Nanobody variants against molybdenum cofactor biosynthesis protein B

Target, bacterial molybdenum cofactor biosynthesis protein B: MIRTAIVTLSDKGSKGEREDKSGEIIRTMLQQINTSIVAYEIIPDEKDLIIKKLREFSKLSDLIITTGGTGVGPRDITPEATRAVIEKELPGFGEAMRMEGMKHTPRAMGSRAVAGIYRQTLIINLPGSPKGVAENLSVVLPVIPHTINLIKGTVTDCAKDREQHPHR

Starting nanobody, numbered sequentially along the chain: EVQLVESGGGLVQPGGSLRLSCAASGFTFRYSDMSWVRQAPGKGLEWIGRIDVLGRTDYNPSLKSLVTISRDNSKNTLYLQMNSLRAEDTATYYCARTSYTPDGEMLIWGQGTTVTVSS

All structures and outcomes were computed rather than measured, with each effect judged by comparing predicted interfaces.

Round 1. T98I in CDR3, if tested, was expected to come out far ahead of the starting design, the first parent. The backbone of T98 had hydrogen-bonded to target Q32, whereas I98 only grazed that residue. The binder shifted, however: its R97 gained a hydrogen bond to the backbone of target Q31, and its P102 gained a backbone hydrogen bond to target H146 and packing against N149. The benefit probably came from this repositioning. T98I was carried forward.

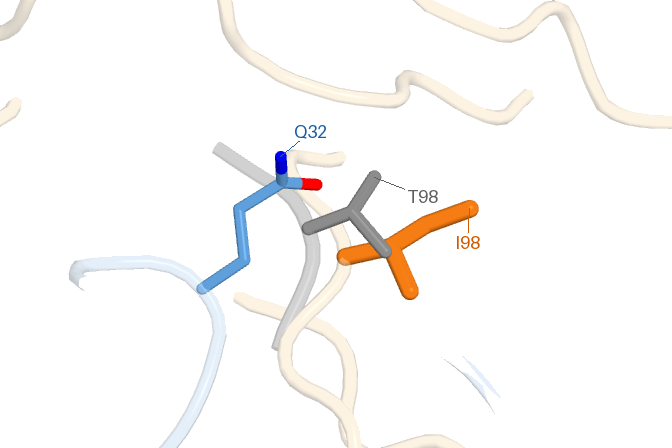
T98I beside target Q32, with the old side chain in gray, the new one in orange and the target residue in blue. Dashes in these pictures mark polar contacts in a single prediction; the discussion ignores those that don't recur across predictions.

Round 2. When R56L in CDR2 was modeled, the complex was destabilized. R56 had packed against target E100, formed a salt bridge with it and hydrogen-bonded to target S138. Leucine, with neither a charge nor a side-chain donor, kept only a faint contact with E100, which likely explained the loss. The parent kept R56.

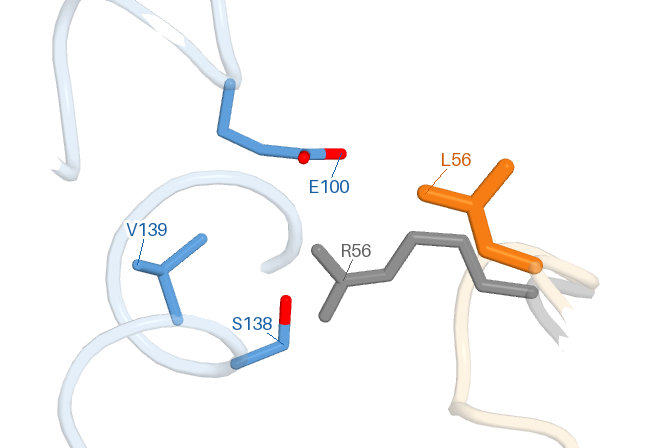
R56L with target E100, S138 and V139.

Round 3. Engineered into the parent, S32T in CDR1 roughly preserved predicted binding. The extra methyl group turned a glancing contact with target Q32 into packing, but the pose moved and binder R97 lost its hydrogen bond to the backbone of target Q31. Gain and loss may have canceled, and the mutation was not kept.

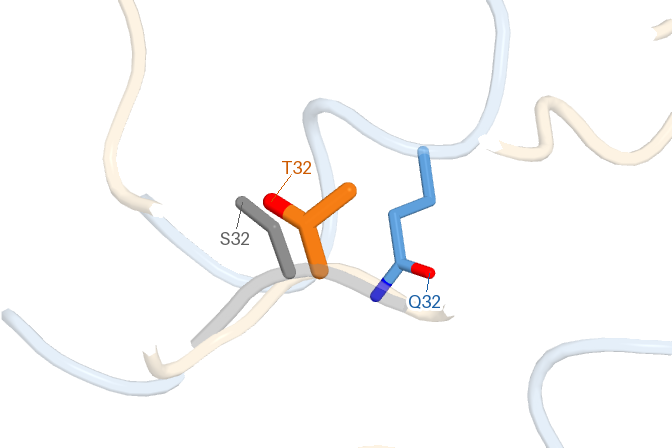
Binder mutation S32T next to target Q32.

Round 4. Should the binder carry D52N in CDR2, its affinity was predicted to rise. Neither residue touched the target steadily, and the accompanying shift cost binder R56 its hydrogen bond to target S138, so the contacts did not explain the gain. Possibly it helped to remove a negative charge from a loop facing the target's acidic E100 and E135. D52N joined the parent.

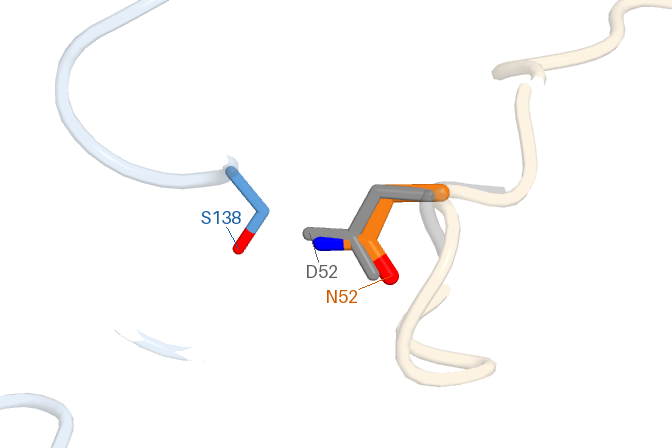
D52N shown with target S138.

Round 5. The modeled effect of L54S in CDR2 was a large drop in target engagement. L54 had rested against target E100, E135 and S138, and with serine the binder could no longer be placed reliably. Although these target residues are polar, their side-chain carbons offer a surface for a nonpolar group, and serine was probably too small and polar to cover it. L54 stayed.

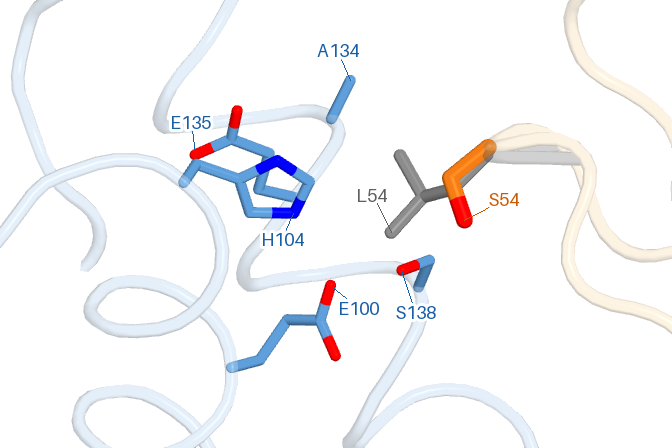
L54S laid onto the parent's pose, with target E100, H104, A134, E135 and S138.

Round 6. If put to the test, D103T in CDR3 was expected to finish about level with the parent. D103 had sat near the like charge of target D161, while threonine made no lasting contact. Relieving that apparent repulsion brought no clear benefit, perhaps because it had been weak to begin with. The parent was unchanged.

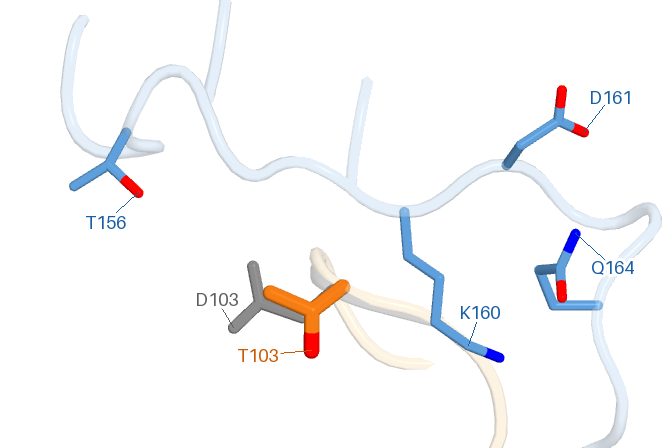
D103T with target T156, K160, D161 and Q164.

Round 7. When L54I was modeled, the stability of the complex was essentially unaffected. Isoleucine still packed against target E100 and E135, and exchanged S138 for A134. Set beside the serine result, this suggested that the site needed a nonpolar side chain of about leucine's size but tolerated different branching. Leucine was retained.

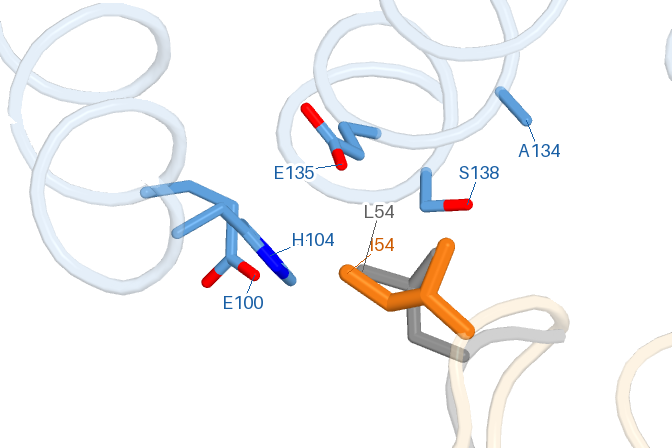
L54I among target E100, H104, A134, E135 and S138.

Round 8. Built into the parent together, the CDR3 mutations S99T and G104T loosened predicted binding. S99 had brushed target Q32, T99 brushed both Q32 and I33, and position 104 had no steady target contact either way. These contacts did not account for the decline. Two β-branched residues, one replacing a flexible glycine, may have strained the loop, but neither could be blamed alone. Both were dropped.

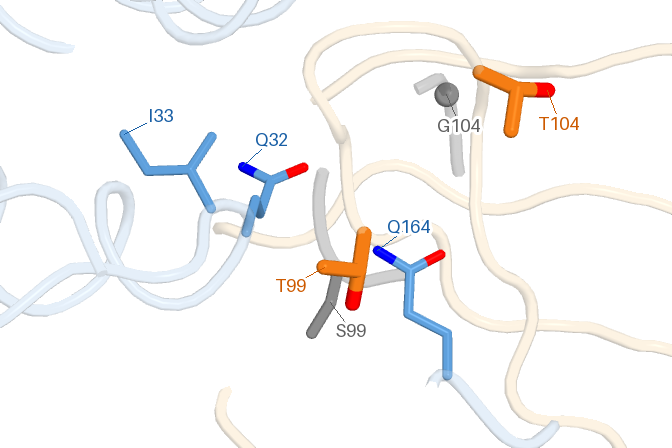
S99T and G104T with target Q32, I33 and Q164.

Round 9. Were the binder to carry Y31S in CDR1, its affinity was predicted to fall steeply. Y31 had lain across target I25, T28 and M29 while its backbone hydrogen-bonded to target Q32. The serine variant gave no trustworthy pose. The aromatic ring probably covered this largely nonpolar helix face in a way that a small hydroxyl side chain could not. Y31 stayed.

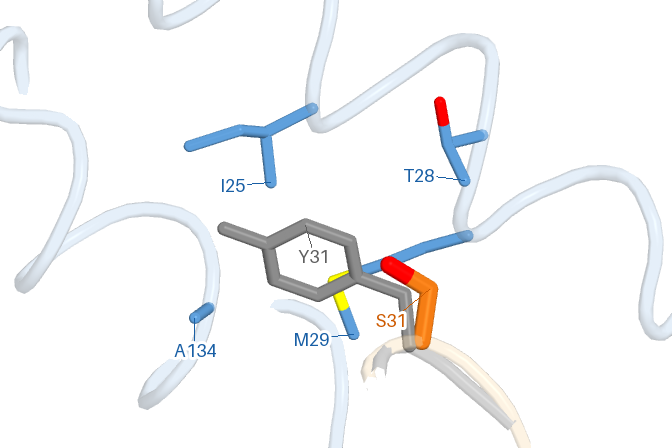
Y31S laid onto the parent's pose, with target I25, T28, M29 and A134.

Round 10. The combined effect of L54F in CDR2 and Y100I in CDR3 was greatly reduced engagement in the model. In the parent, L54 had packed against target E100, E135 and S138, and Y100 against target Q32 and P142, with a backbone-to-backbone hydrogen bond to Q32. The double mutant's placement was too uncertain to assign contacts. Phenylalanine may have been too bulky, or isoleucine a poor substitute for the tyrosine ring, but the two effects could not be separated. Neither mutation was kept.

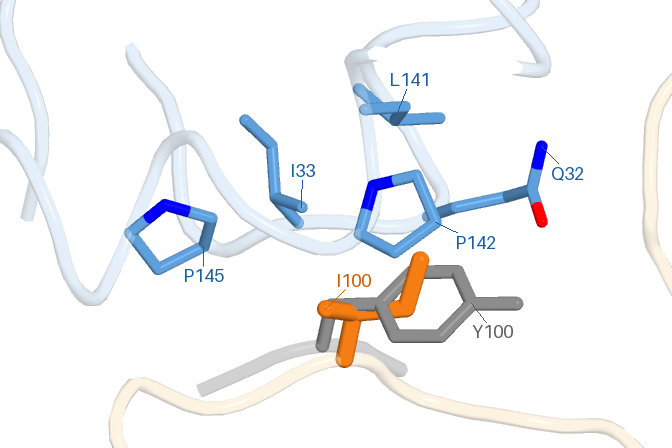
Y100I with target Q32, I33, L141, P142 and P145.

Round 11. If S32R in CDR1 and V53I in CDR2 were tested together, they were expected to come out ahead of the parent. Where serine had only skimmed target Q32, arginine packed against it and hydrogen-bonded to the backbone of target Q31. I53 kept valine's contact with target M29 and added A134 and S138, and the pose shifted. Longer reach plausibly helped at both sites, though neither mutation was modeled alone. Both were carried forward.

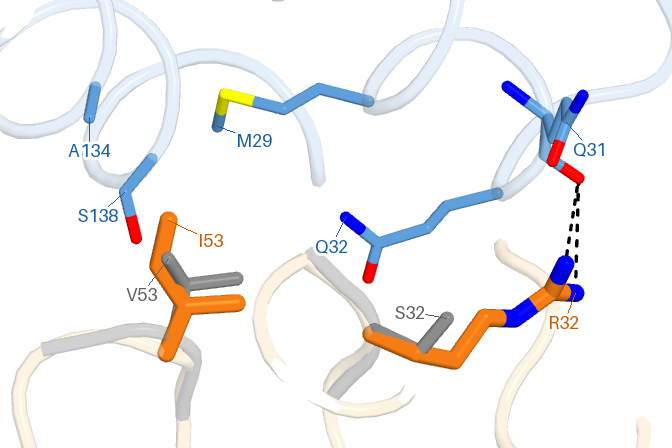
V53I and S32R with target M29, Q31, Q32, A134 and S138.

Round 12. Modeling N52Q gave a less stable complex. N52 now lay in light contact with target S138, and the longer glutamine formed a hydrogen bond to that residue's backbone. The binder moved, though, and its L54 lost packing against target E100 and S138. The new bond seemed to be worth less than the packing it displaced, and N52 was retained.

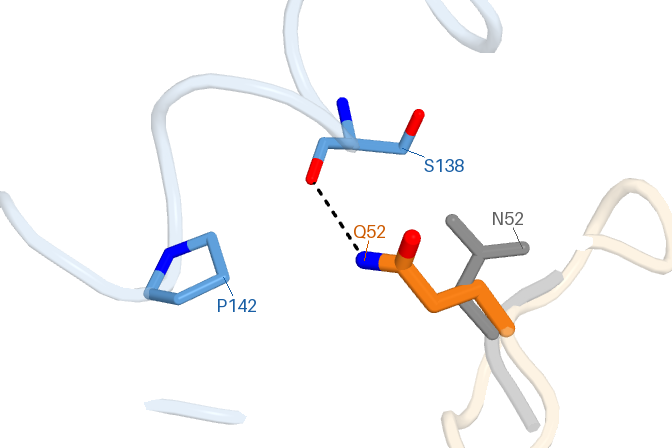
N52Q with target S138 and P142.

Round 13. Introduced into the current parent, R56L again weakened predicted binding. R56 still formed its salt bridge with target E100, but also lay near the positive charge of target K103. Leucine made only marginal contact with either, and the pose changed. The salt bridge apparently outweighed any repulsion from K103, and R56 stayed.

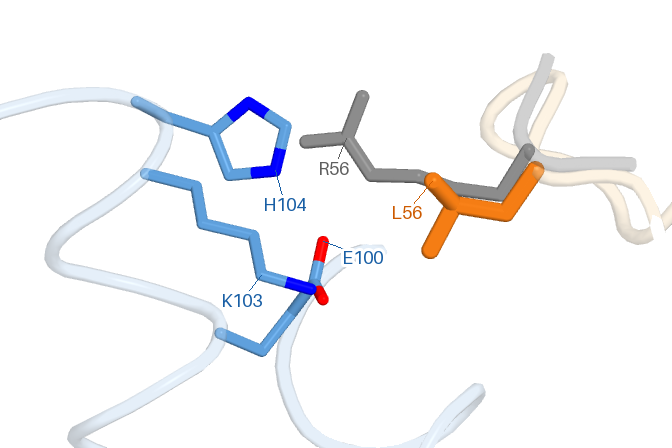
R56L with target E100, K103 and H104.

Round 14. Should the binder carry both Y31T in CDR1 and P102L in CDR3, its affinity was expected to drop sharply. T31 kept the backbone hydrogen bond to target Q32 and the packing against target T28, but lost I25 and M29. L102 held on to target P145 and N149 and added I2, but lacked proline's backbone hydrogen bond to H146. Binder Y100 also gained contact with target L141. The lost aromatic packing echoed round 9, although either mutation could have contributed. Both were discarded.

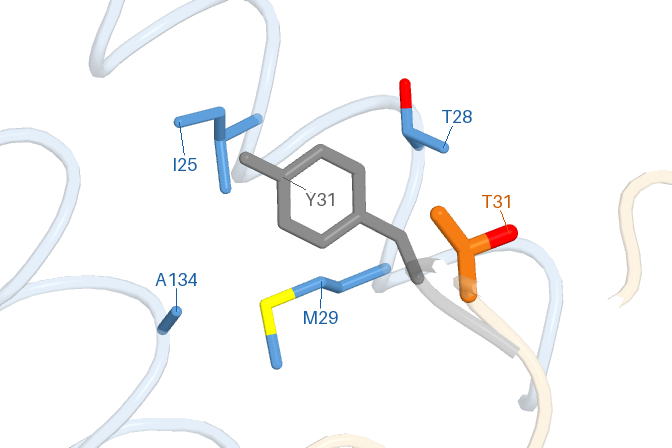
Y31T with target I25, T28, M29 and A134.

Round 15. The computed effect of S99M in CDR3 was improved engagement relative to the parent. Serine had scarcely reached target Q32, whereas methionine packed against both Q32 and I33. Its long, flexible, nonpolar side chain probably filled space that serine, and the threonine of round 8, had left open. S99M entered the parent.

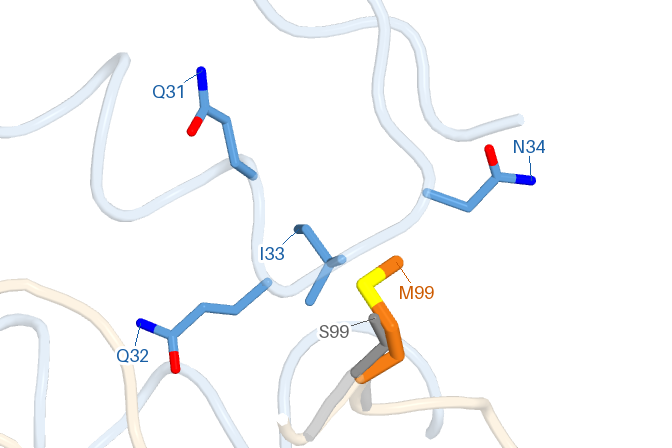
S99M with target Q31, Q32, I33 and N34.

Round 16. T28S in CDR1, if tested, was expected to come out about even with the parent. Binder T28 had packed against the target's own T28, and serine, one methyl group smaller, touched it only lightly. That contact appeared to contribute little. The parent kept threonine.

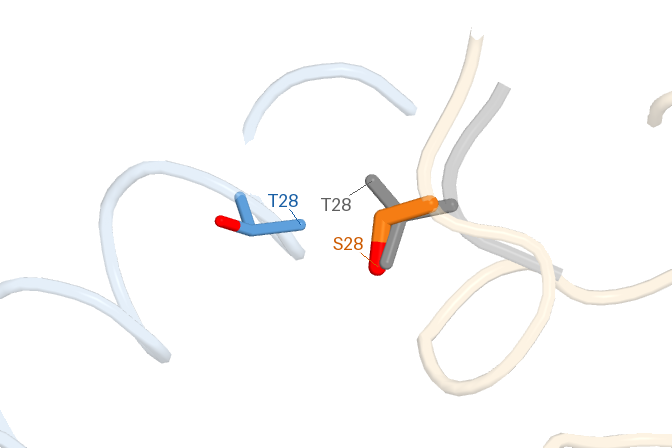
Binder mutation T28S beside target T28.

Round 17. When T101I in CDR3 was modeled, the complex was about as stable as before. Threonine had grazed target P145 and H146, and isoleucine grazed only P145. The added nonpolar bulk apparently found nothing to pack against, and the mutation was not adopted.

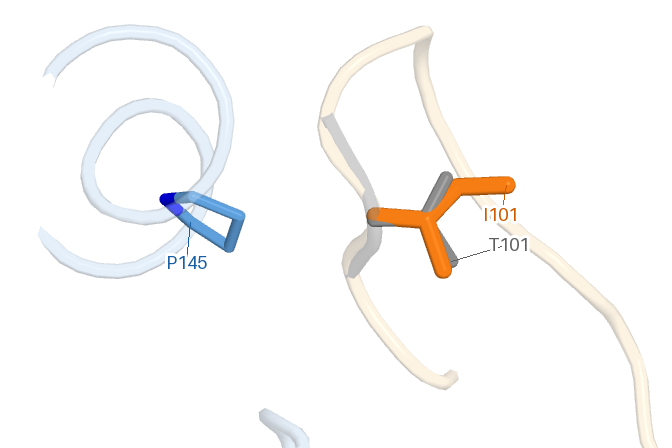
T101I with target P145.

The best design overall was the variant from round 15, which carried S32R, D52N, V53I, T98I and S99M. It was predicted to bind far better than the starting nanobody, and its interface was modeled with confidence.

Final sequence: EVQLVESGGGLVQPGGSLRLSCAASGFTFRYRDMSWVRQAPGKGLEWIGRINILGRTDYNPSLKSLVTISRDNSKNTLYLQMNSLRAEDTATYYCARIMYTPDGEMLIWGQGTTVTVSS

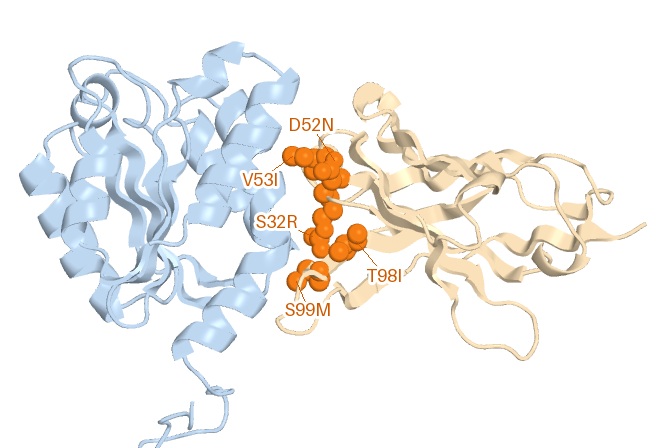
The whole final complex, with the target in pale blue, the binder in pale orange and the side chains that differ from the start as orange spheres.

Taken together, the predictions favored a binder that surrounded target Q32 and covered the neighboring helices. Binder Y31, D33 and Y100 held Q32 through backbone hydrogen bonds, while R32, D33, M99 and Y100 packed against it. The preferred side chains were an aromatic ring at binder position 31 over target I25, T28 and M29, leucine or isoleucine at 54 against target E100 and E135, arginine at 56 to pair with E100, and a long nonpolar residue at 99 to reach target I33. Arginine at 32 and isoleucine at 53 were favored as a pair. Isoleucine at 98 and asparagine at 52 seemed to help indirectly, the former by settling binder P102 against target H146 and N149.

The predictions disfavored small polar residues at binder positions 31 and 54, loss of the salt bridge at 56 and a longer amide at 52, as well as the pairs S99T with G104T, L54F with Y100I, and Y31T with P102L. The substitutions tried at binder positions 28, 101 and 103 made little predicted difference.